# Tuning a minibinder against a ribonuclease 3 domain

The target is the DRBM domain of ribonuclease 3 from Wolbachia sp. subsp. Brugia malayi.

Target sequence: DPKTSLQEWTQKNKLPLPEYELMKQTGPAHSPEFTISICIENYGKVFACASSKKVAEQKAAELMLEKINN

Starting minibinder: NSGLSEEEKEELEEEIEKLAEEAERLAIEVQRKYPNNDDLTMLAMLIYAGLRSGDFEFALENLEKLEKKNPEVYKKFREIRKKILEIMAKLQ

Predicted complex (target, then binder):
Amino acid sequence: DPKTSLQEWTQKNKLPLPEYELMKQTGPAHSPEFTISICIENYGKVFACASSKKVAEQKAAELMLEKINN
Amino acid sequence: NSGLSEEEKEELEEEIEKLAEEAERLAIEVQRKYPNNDDLTMLAMLIYAGLRSGDFEFALENLEKLEKKNPEVYKKFREIRKKILEIMAKLQ
Repeated sequence: DPKTSLQEWTQKNKLPLPEYELMKQTGPAHSPEFTISICIENYGKVFACASSKKVAEQKAAELMLEKINN
Repeated sequence: NSGLSEEEKEELEEEIEKLAEEAERLAIEVQRKYPNNDDLTMLAMLIYAGLRSGDFEFALENLEKLEKKNPEVYKKFREIRKKILEIMAKLQ
């Protein structure tokens, strides 16, 4: 699970936990799209979007893991 | 209300899905290339979100902001803007 992996990474590196924020919800209520940011101290923000907040957060965590490993 | 057949509607939905996939790929590329430019990367992601949710005016609004913010990055999205306008014309 990318969110769990990222949380463990921040703890190992003595950083605050990742912070997730809903930036925007677009589209109709029956077919919404959520744009989520994830922020880690010293690593900035990464954005992702999906049809649910949970999936969007998972995608954001995956992209952040890629960012910190490069 | 569009006058489109069921088959034409299905083809249009497939075209929109392909366009959204292309926009997603571009948005992620922008995020990877400009990792410290939050405004730019968020604009690219919002364009994709507008397409995915069927809010084409929202997508076009963010494309206009992207063009003003970074014309070079906007060039990658020109074809997407053109296709959005074509799709909107078919839906009238």

All structures and binding effects described here are predicted by computer, not measured.

## Trial 1: S53N

The starting sequence is our first working design. Its S53, in helix 2, rests against target T26 and hydrogen-bonds to it. Introduced here, S53N produces a predicted loss in binding, so serine stays.

The asparagine leaves target T26 to touch E33 and hydrogen-bond to the backbone of S31. Neighbors shift too, with binder A49 losing target C49. The new bond may come at the expense of the surrounding fit.

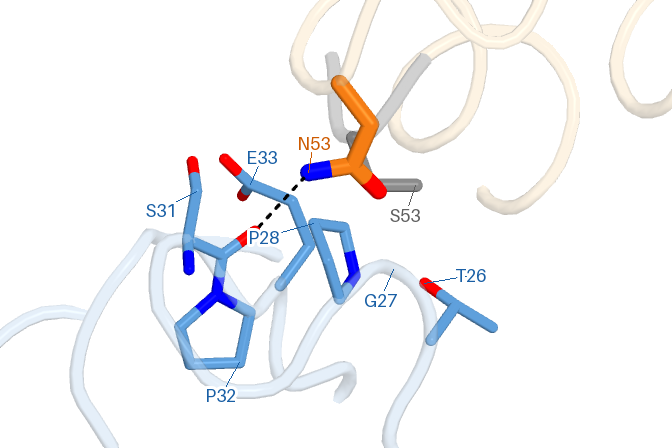
S53N near target T26, S31 and E33, with the old side chain in gray, the new one in orange and target residues in blue. In every panel, a dashed line is a polar contact in that particular model; only those that persist from model to model count as bonds in the text.

## Trial 2: R32H

Binder R32, in helix 1, forms a salt bridge with target E66. The binder with R32H is expected to bind about as avidly as the working design, which keeps arginine.

The shorter, mostly neutral histidine only grazes target E66, suggesting that the salt bridge contributes little.

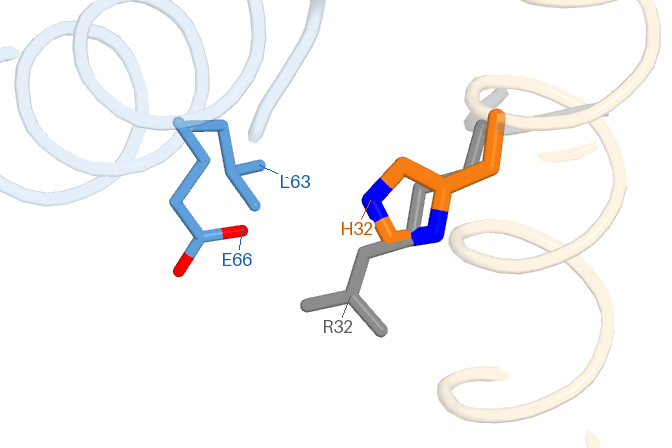
R32H beside target L63 and E66.

## Trial 3: D38G

This change removes the side chain of binder D38, which lies against target K45 and F47 from helix 2. The D38G variant shows poorer predicted binding and is set aside.

Glycine barely reaches target F47, and farther along the helix, binder M45 loses target A48 and binder A49 loses target C49. Lost contact surface and glycine's tendency to loosen helices could both contribute.

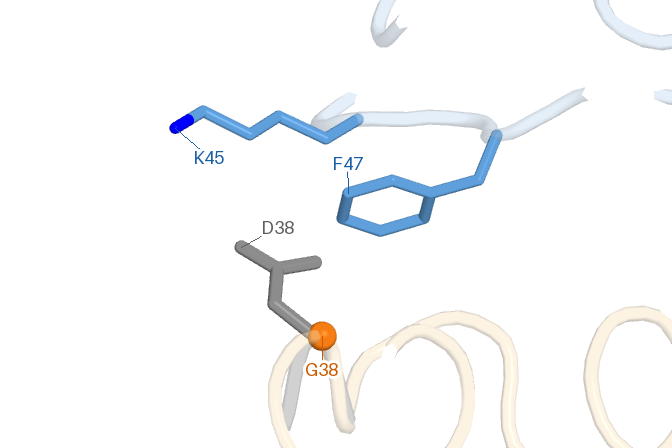
D38G with target K45 and F47.

## Trial 4: E22R

Binder E22, in helix 1, has no lasting contact with the target, and E22R reverses its charge. Predicted binding strength seems level with the working design, so glutamate remains.

Arginine finds no steady partner either. Binder Q31 slips off target V46, but position 22 is probably too far from the interface for its charge to matter much.

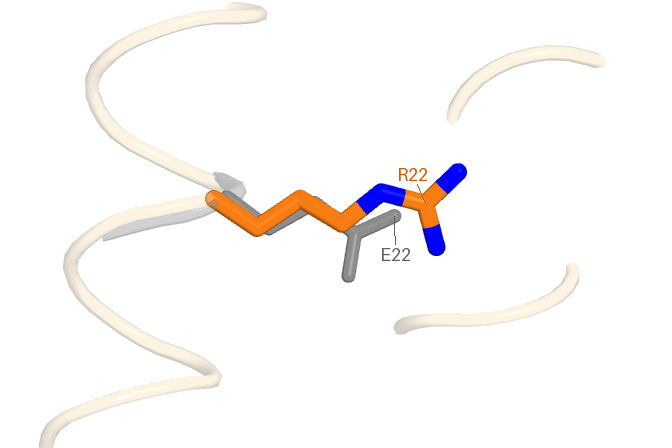
E22R, with no target residue close enough to draw.

## Trial 5: S53K

Lysine puts a long, positive side chain where binder S53 hydrogen-bonds to target T26. In the working design, S53K produces a computed loss in binding and is dropped.

The new contacts look attractive: a salt bridge with target E33 and hydrogen bonds to target S31 and the backbone of P32. Meanwhile, binder M45, L46 and A49 lose target A48, T35 and C49, respectively. As with asparagine, engaging this target loop may seat helix 2 less well.

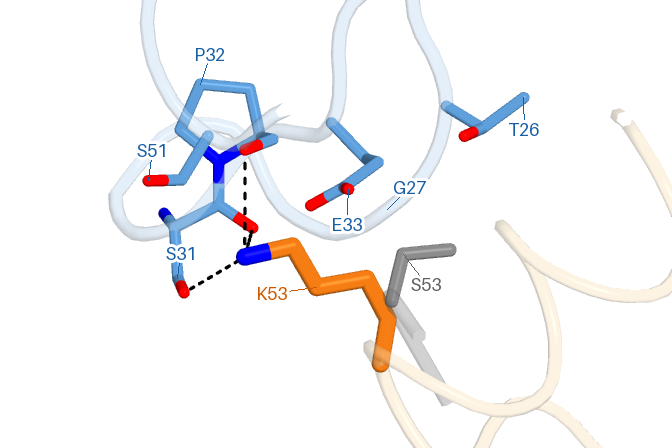
S53K among target T26, S31, P32 and E33.

## Trial 6: S53I

Isoleucine replaces binder S53, removing the hydroxyl that bonds to target T26. The S53I binder is predicted to bind about as avidly as the working design, and serine is retained.

Isoleucine still touches target T26, so the hydrogen bond appears dispensable. The neighboring contacts shift just as they do with S53N, which means those shifts alone cannot explain that loss. Staying with target T26, instead of bonding to S31, may be the more important difference.

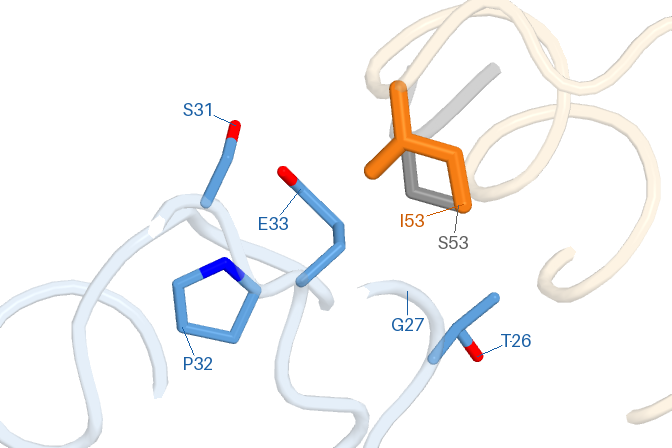
S53I near target T26, G27 and E33.

## Trial 7: T41M

Binder T41, in helix 2, sits against the aromatic residue F47 on a target strand. The T41M variant shows far better predicted binding and becomes the working design.

Methionine also contacts target F47. Binder M45 gains target T35, while binder S53 gains target E33 and gives up its hydrogen bond to T26. A flexible, sulfur-containing side chain may fit the ring better than threonine, whose branch next to the backbone is also less comfortable in a helix.

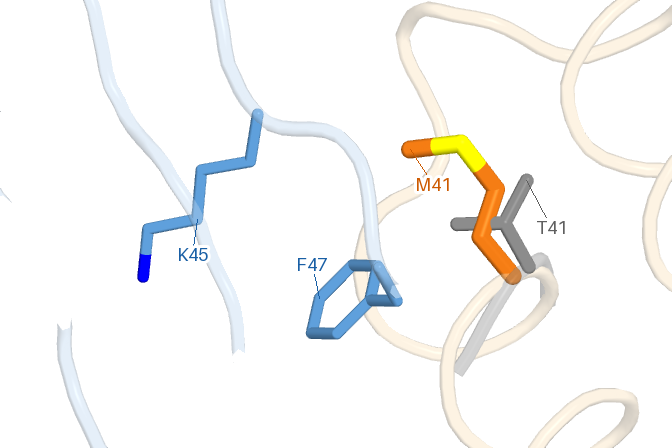
T41M beside target K45 and F47.

## Trial 8: M45F

Binder M45, in helix 2, spans target T35, F47, A48 and C49. Computed binding strength for the M45F variant seems level with the working design, which keeps methionine.

Phenylalanine holds target F47, A48 and C49 but not T35. Among other shifts, the salt bridge from binder E24 to target K59 disappears, and binder A49 gains target E33. This strand surface apparently accepts a nonpolar ring without rewarding it.

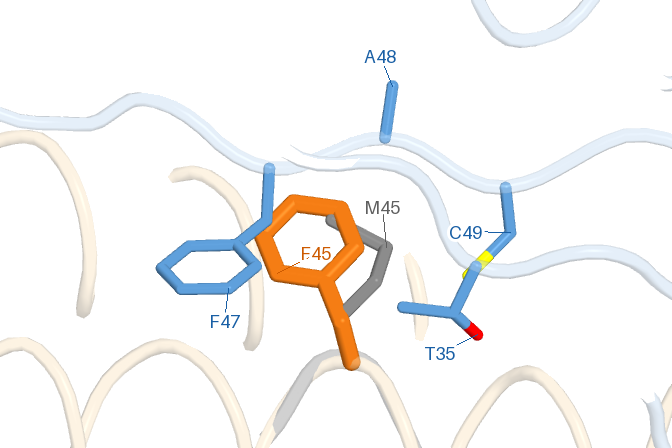
M45F with target T35, F47, A48 and C49.

## Trial 9: R32H with M41 in place

Histidine again replaces binder R32, the salt-bridge partner of target E66. Introduced into the updated working design, R32H produces no net change in predicted binding and is not kept.

This time histidine has no stable target contact at all, strengthening the inference that the bridge is optional.

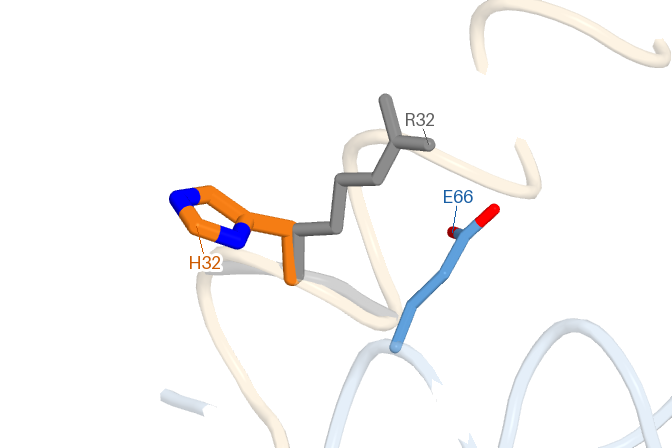
R32H and target E66.

## Trial 10: R52F

Binder R52, in helix 2, lies against target E33. The binder with R52F is expected to bind far less avidly than the working design, so arginine stays.

Phenylalanine still touches target E33, while binder M45 loses target T35, a contact that M45F gave up without apparent cost. Chemistry is the likelier explanation: an acidic target residue probably prefers a flexible, positive neighbor to a nonpolar ring, even without a salt bridge.

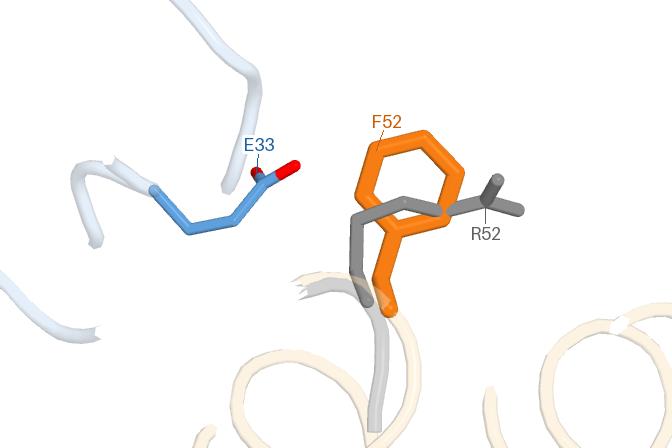
R52F beside target E33.

## Trial 11: M41N

This change swaps binder M41, which leans on target F47, for a smaller, polar residue. The M41N variant shows essentially unchanged predicted binding, and methionine carries forward.

Asparagine maintains contact with target F47, and the backbone of binder P35 gains a hydrogen bond to target K67. Hydrophobicity alone therefore seems unlikely to explain methionine's advantage over threonine.

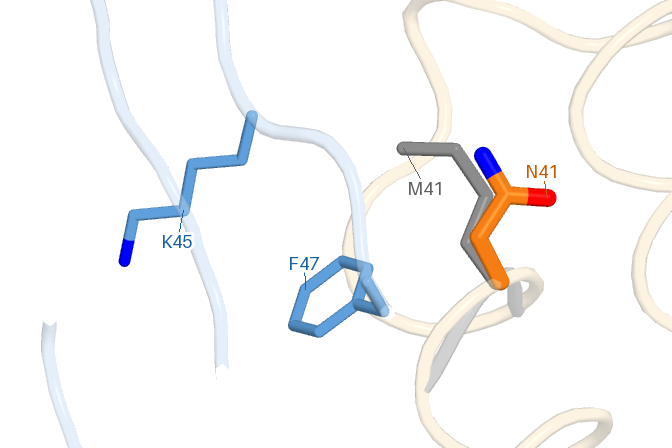
M41N near target K45 and F47.

## Trial 12: M41E

Glutamate brings a negative charge to where binder M41 meets target F47. Predicted binding strength for M41E is far lower than for the working design, and the change is rejected.

Contact with target F47 persists, and binder N36 gains a hydrogen bond to target K67. Since neutral asparagine is tolerated, a plausible cost is shielding a charged group from water against the aromatic ring.

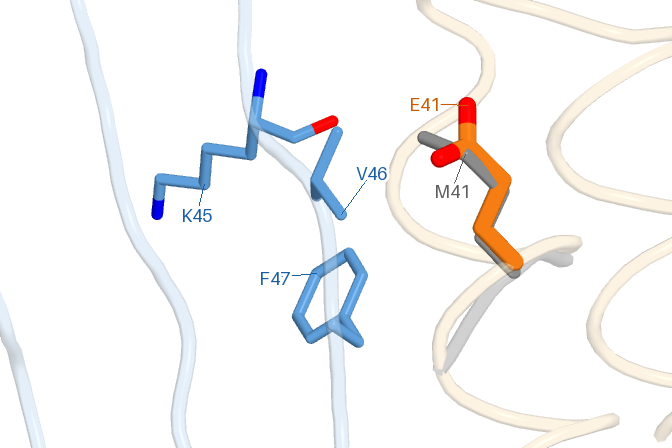
M41E with target K45, V46 and F47.

## Trial 13: M45Y

Tyrosine takes the place of binder M45, which covers target T35, F47, A48 and C49. Introduced into the working design, M45Y produces a large predicted loss in binding, so methionine remains.

Tyrosine reaches only target F47 and A48. Phenylalanine, which also keeps target C49, differs by just a hydroxyl. That extra polar group may be hard to accommodate, pushing the ring out of position.

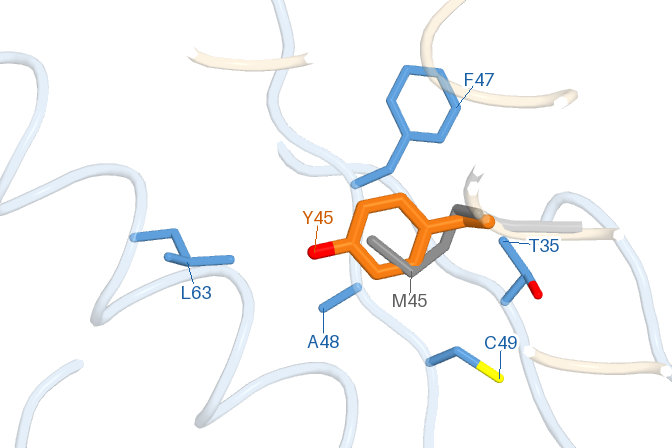
M45Y among target T35, F47, A48, C49 and L63.

## Trial 14: M42E

Binder M42, in helix 2, nestles against target M23 and F47. By prediction, the M42E binder should bind about as avidly as the working design, which stays as it is.

Glutamate keeps the same partners. The contrast with M41E suggests that the charged tip can reach water here while the carbon portion of the side chain supplies the contact.

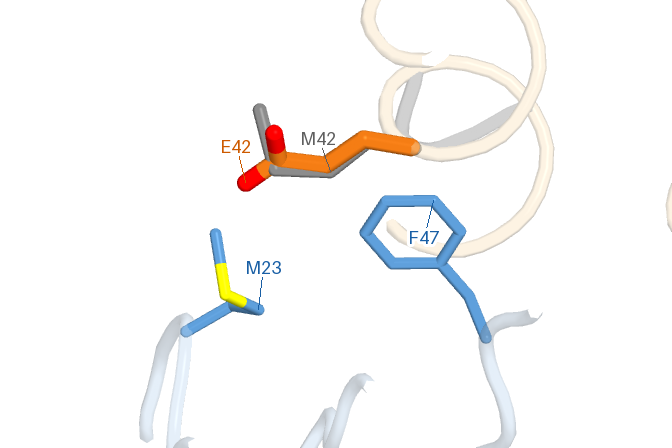
M42E beside target M23 and F47.

## Trial 15: S53Q

In the working design, binder S53 now touches target E33. The S53Q variant shows much poorer predicted binding and is discarded.

Glutamine keeps target E33 and hydrogen-bonds to the backbones of target T26 and S31. Binder I28 gains target L63 and binder D38 forms a salt bridge with target K45, but binder M45 loses target T35 and C49. Asparagine, lysine and glutamine all bond to target S31 and all fare worse, suggesting that reaching this loop compromises the fit elsewhere.

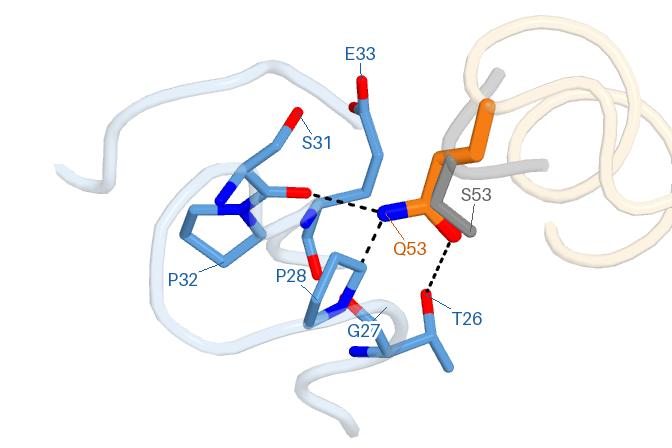
S53Q near target T26, S31 and E33.

## Trial 16: M41L

Leucine offers another nonpolar side chain of similar size where binder M41 contacts target F47. Modelled binding strength for M41L is far lower than for the working design, so methionine is kept.

Leucine still touches target F47 and no other contacts change, so they do not explain the result. Shape may matter, with leucine's forked, bulky end fitting less readily than a flexible methionine or a flat asparagine amide.

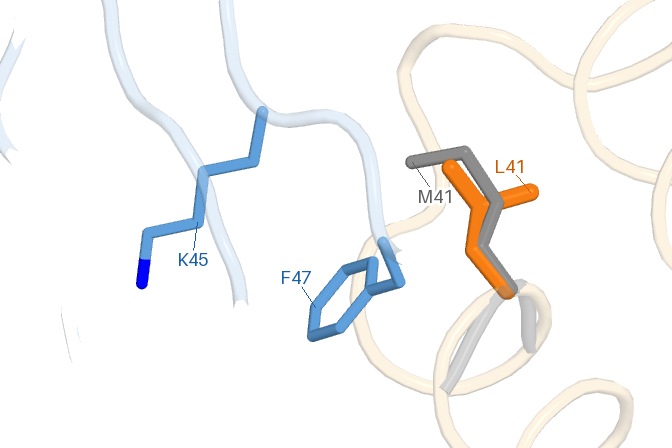
M41L with target K45 and F47.

## Trial 17: Y48V

Binder Y48, a large aromatic residue in helix 2, rests against target C49. Introduced into the working design, Y48V produces a predicted gain in binding and is carried forward alongside T41M.

Valine preserves the contact with target C49. Binder I28 gains target L63, and binder A49 takes over from S53 in touching target E33. Removing bulk may let the helices settle more favorably, apparently enough to offset binder R52 coming close to the similarly positive target K59.

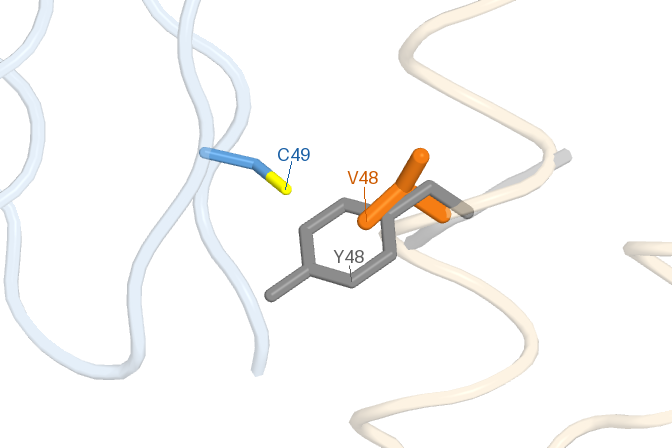
Y48V beside target C49.

## Trial 18: M42E with V48 in place

Binder M42 still contacts target M23 and F47, and glutamate again replaces it. The M42E binder is expected to bind about as avidly as the working design, so methionine stays.

The same contacts survive, supporting the idea that this position can accommodate a negative charge.

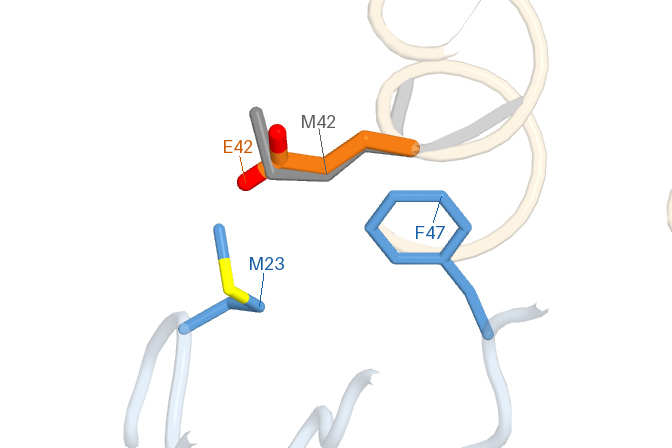
M42E near target M23 and F47.

## The resulting design

The best design overall carries T41M and Y48V. It is predicted to bind far better than the starting minibinder, and its interface is modelled with confidence.

Final sequence: NSGLSEEEKEELEEEIEKLAEEAERLAIEVQRKYPNNDDLMMLAMLIVAGLRSGDFEFALENLEKLEKKNPEVYKKFREIRKKILEIMAKLQ

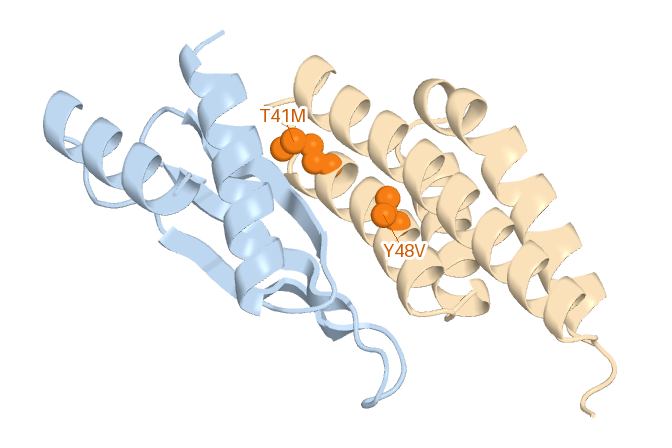
The whole final complex, with the target in pale blue, the binder in pale orange and the changed side chains, M41 and V48, as orange spheres.

## What this target wants from a binder

The predictions favor a helix laid across the target's strands, centered on target F47, A48 and C49. Binder D38, M41, M42 and M45 gather around target F47, while binder M45, V48 and A49 cover target C49. Binder Q31 hydrogen-bonds to the backbone of target F47, and binder L46 and F58 extend the interface to target K24, though these binder positions go untested.

At binder position 41, the predictions favor methionine, with asparagine about equal and threonine, leucine and glutamate far behind. Position 45 suits methionine or phenylalanine but not tyrosine, and position 48 does better with compact valine than with tyrosine. Aspartate is preferred to glycine at 38, and arginine is strongly preferred to phenylalanine at 52, beside target E33.

At binder position 53, the predictions favor serine or isoleucine and argue against longer polar side chains that bond to target S31. Binder positions 22, 32 and 42 tolerate the changes tried. Overall, predicted binding seems to depend more on how well helix 2 fits the target's strands than on added hydrogen bonds or salt bridges around the edge.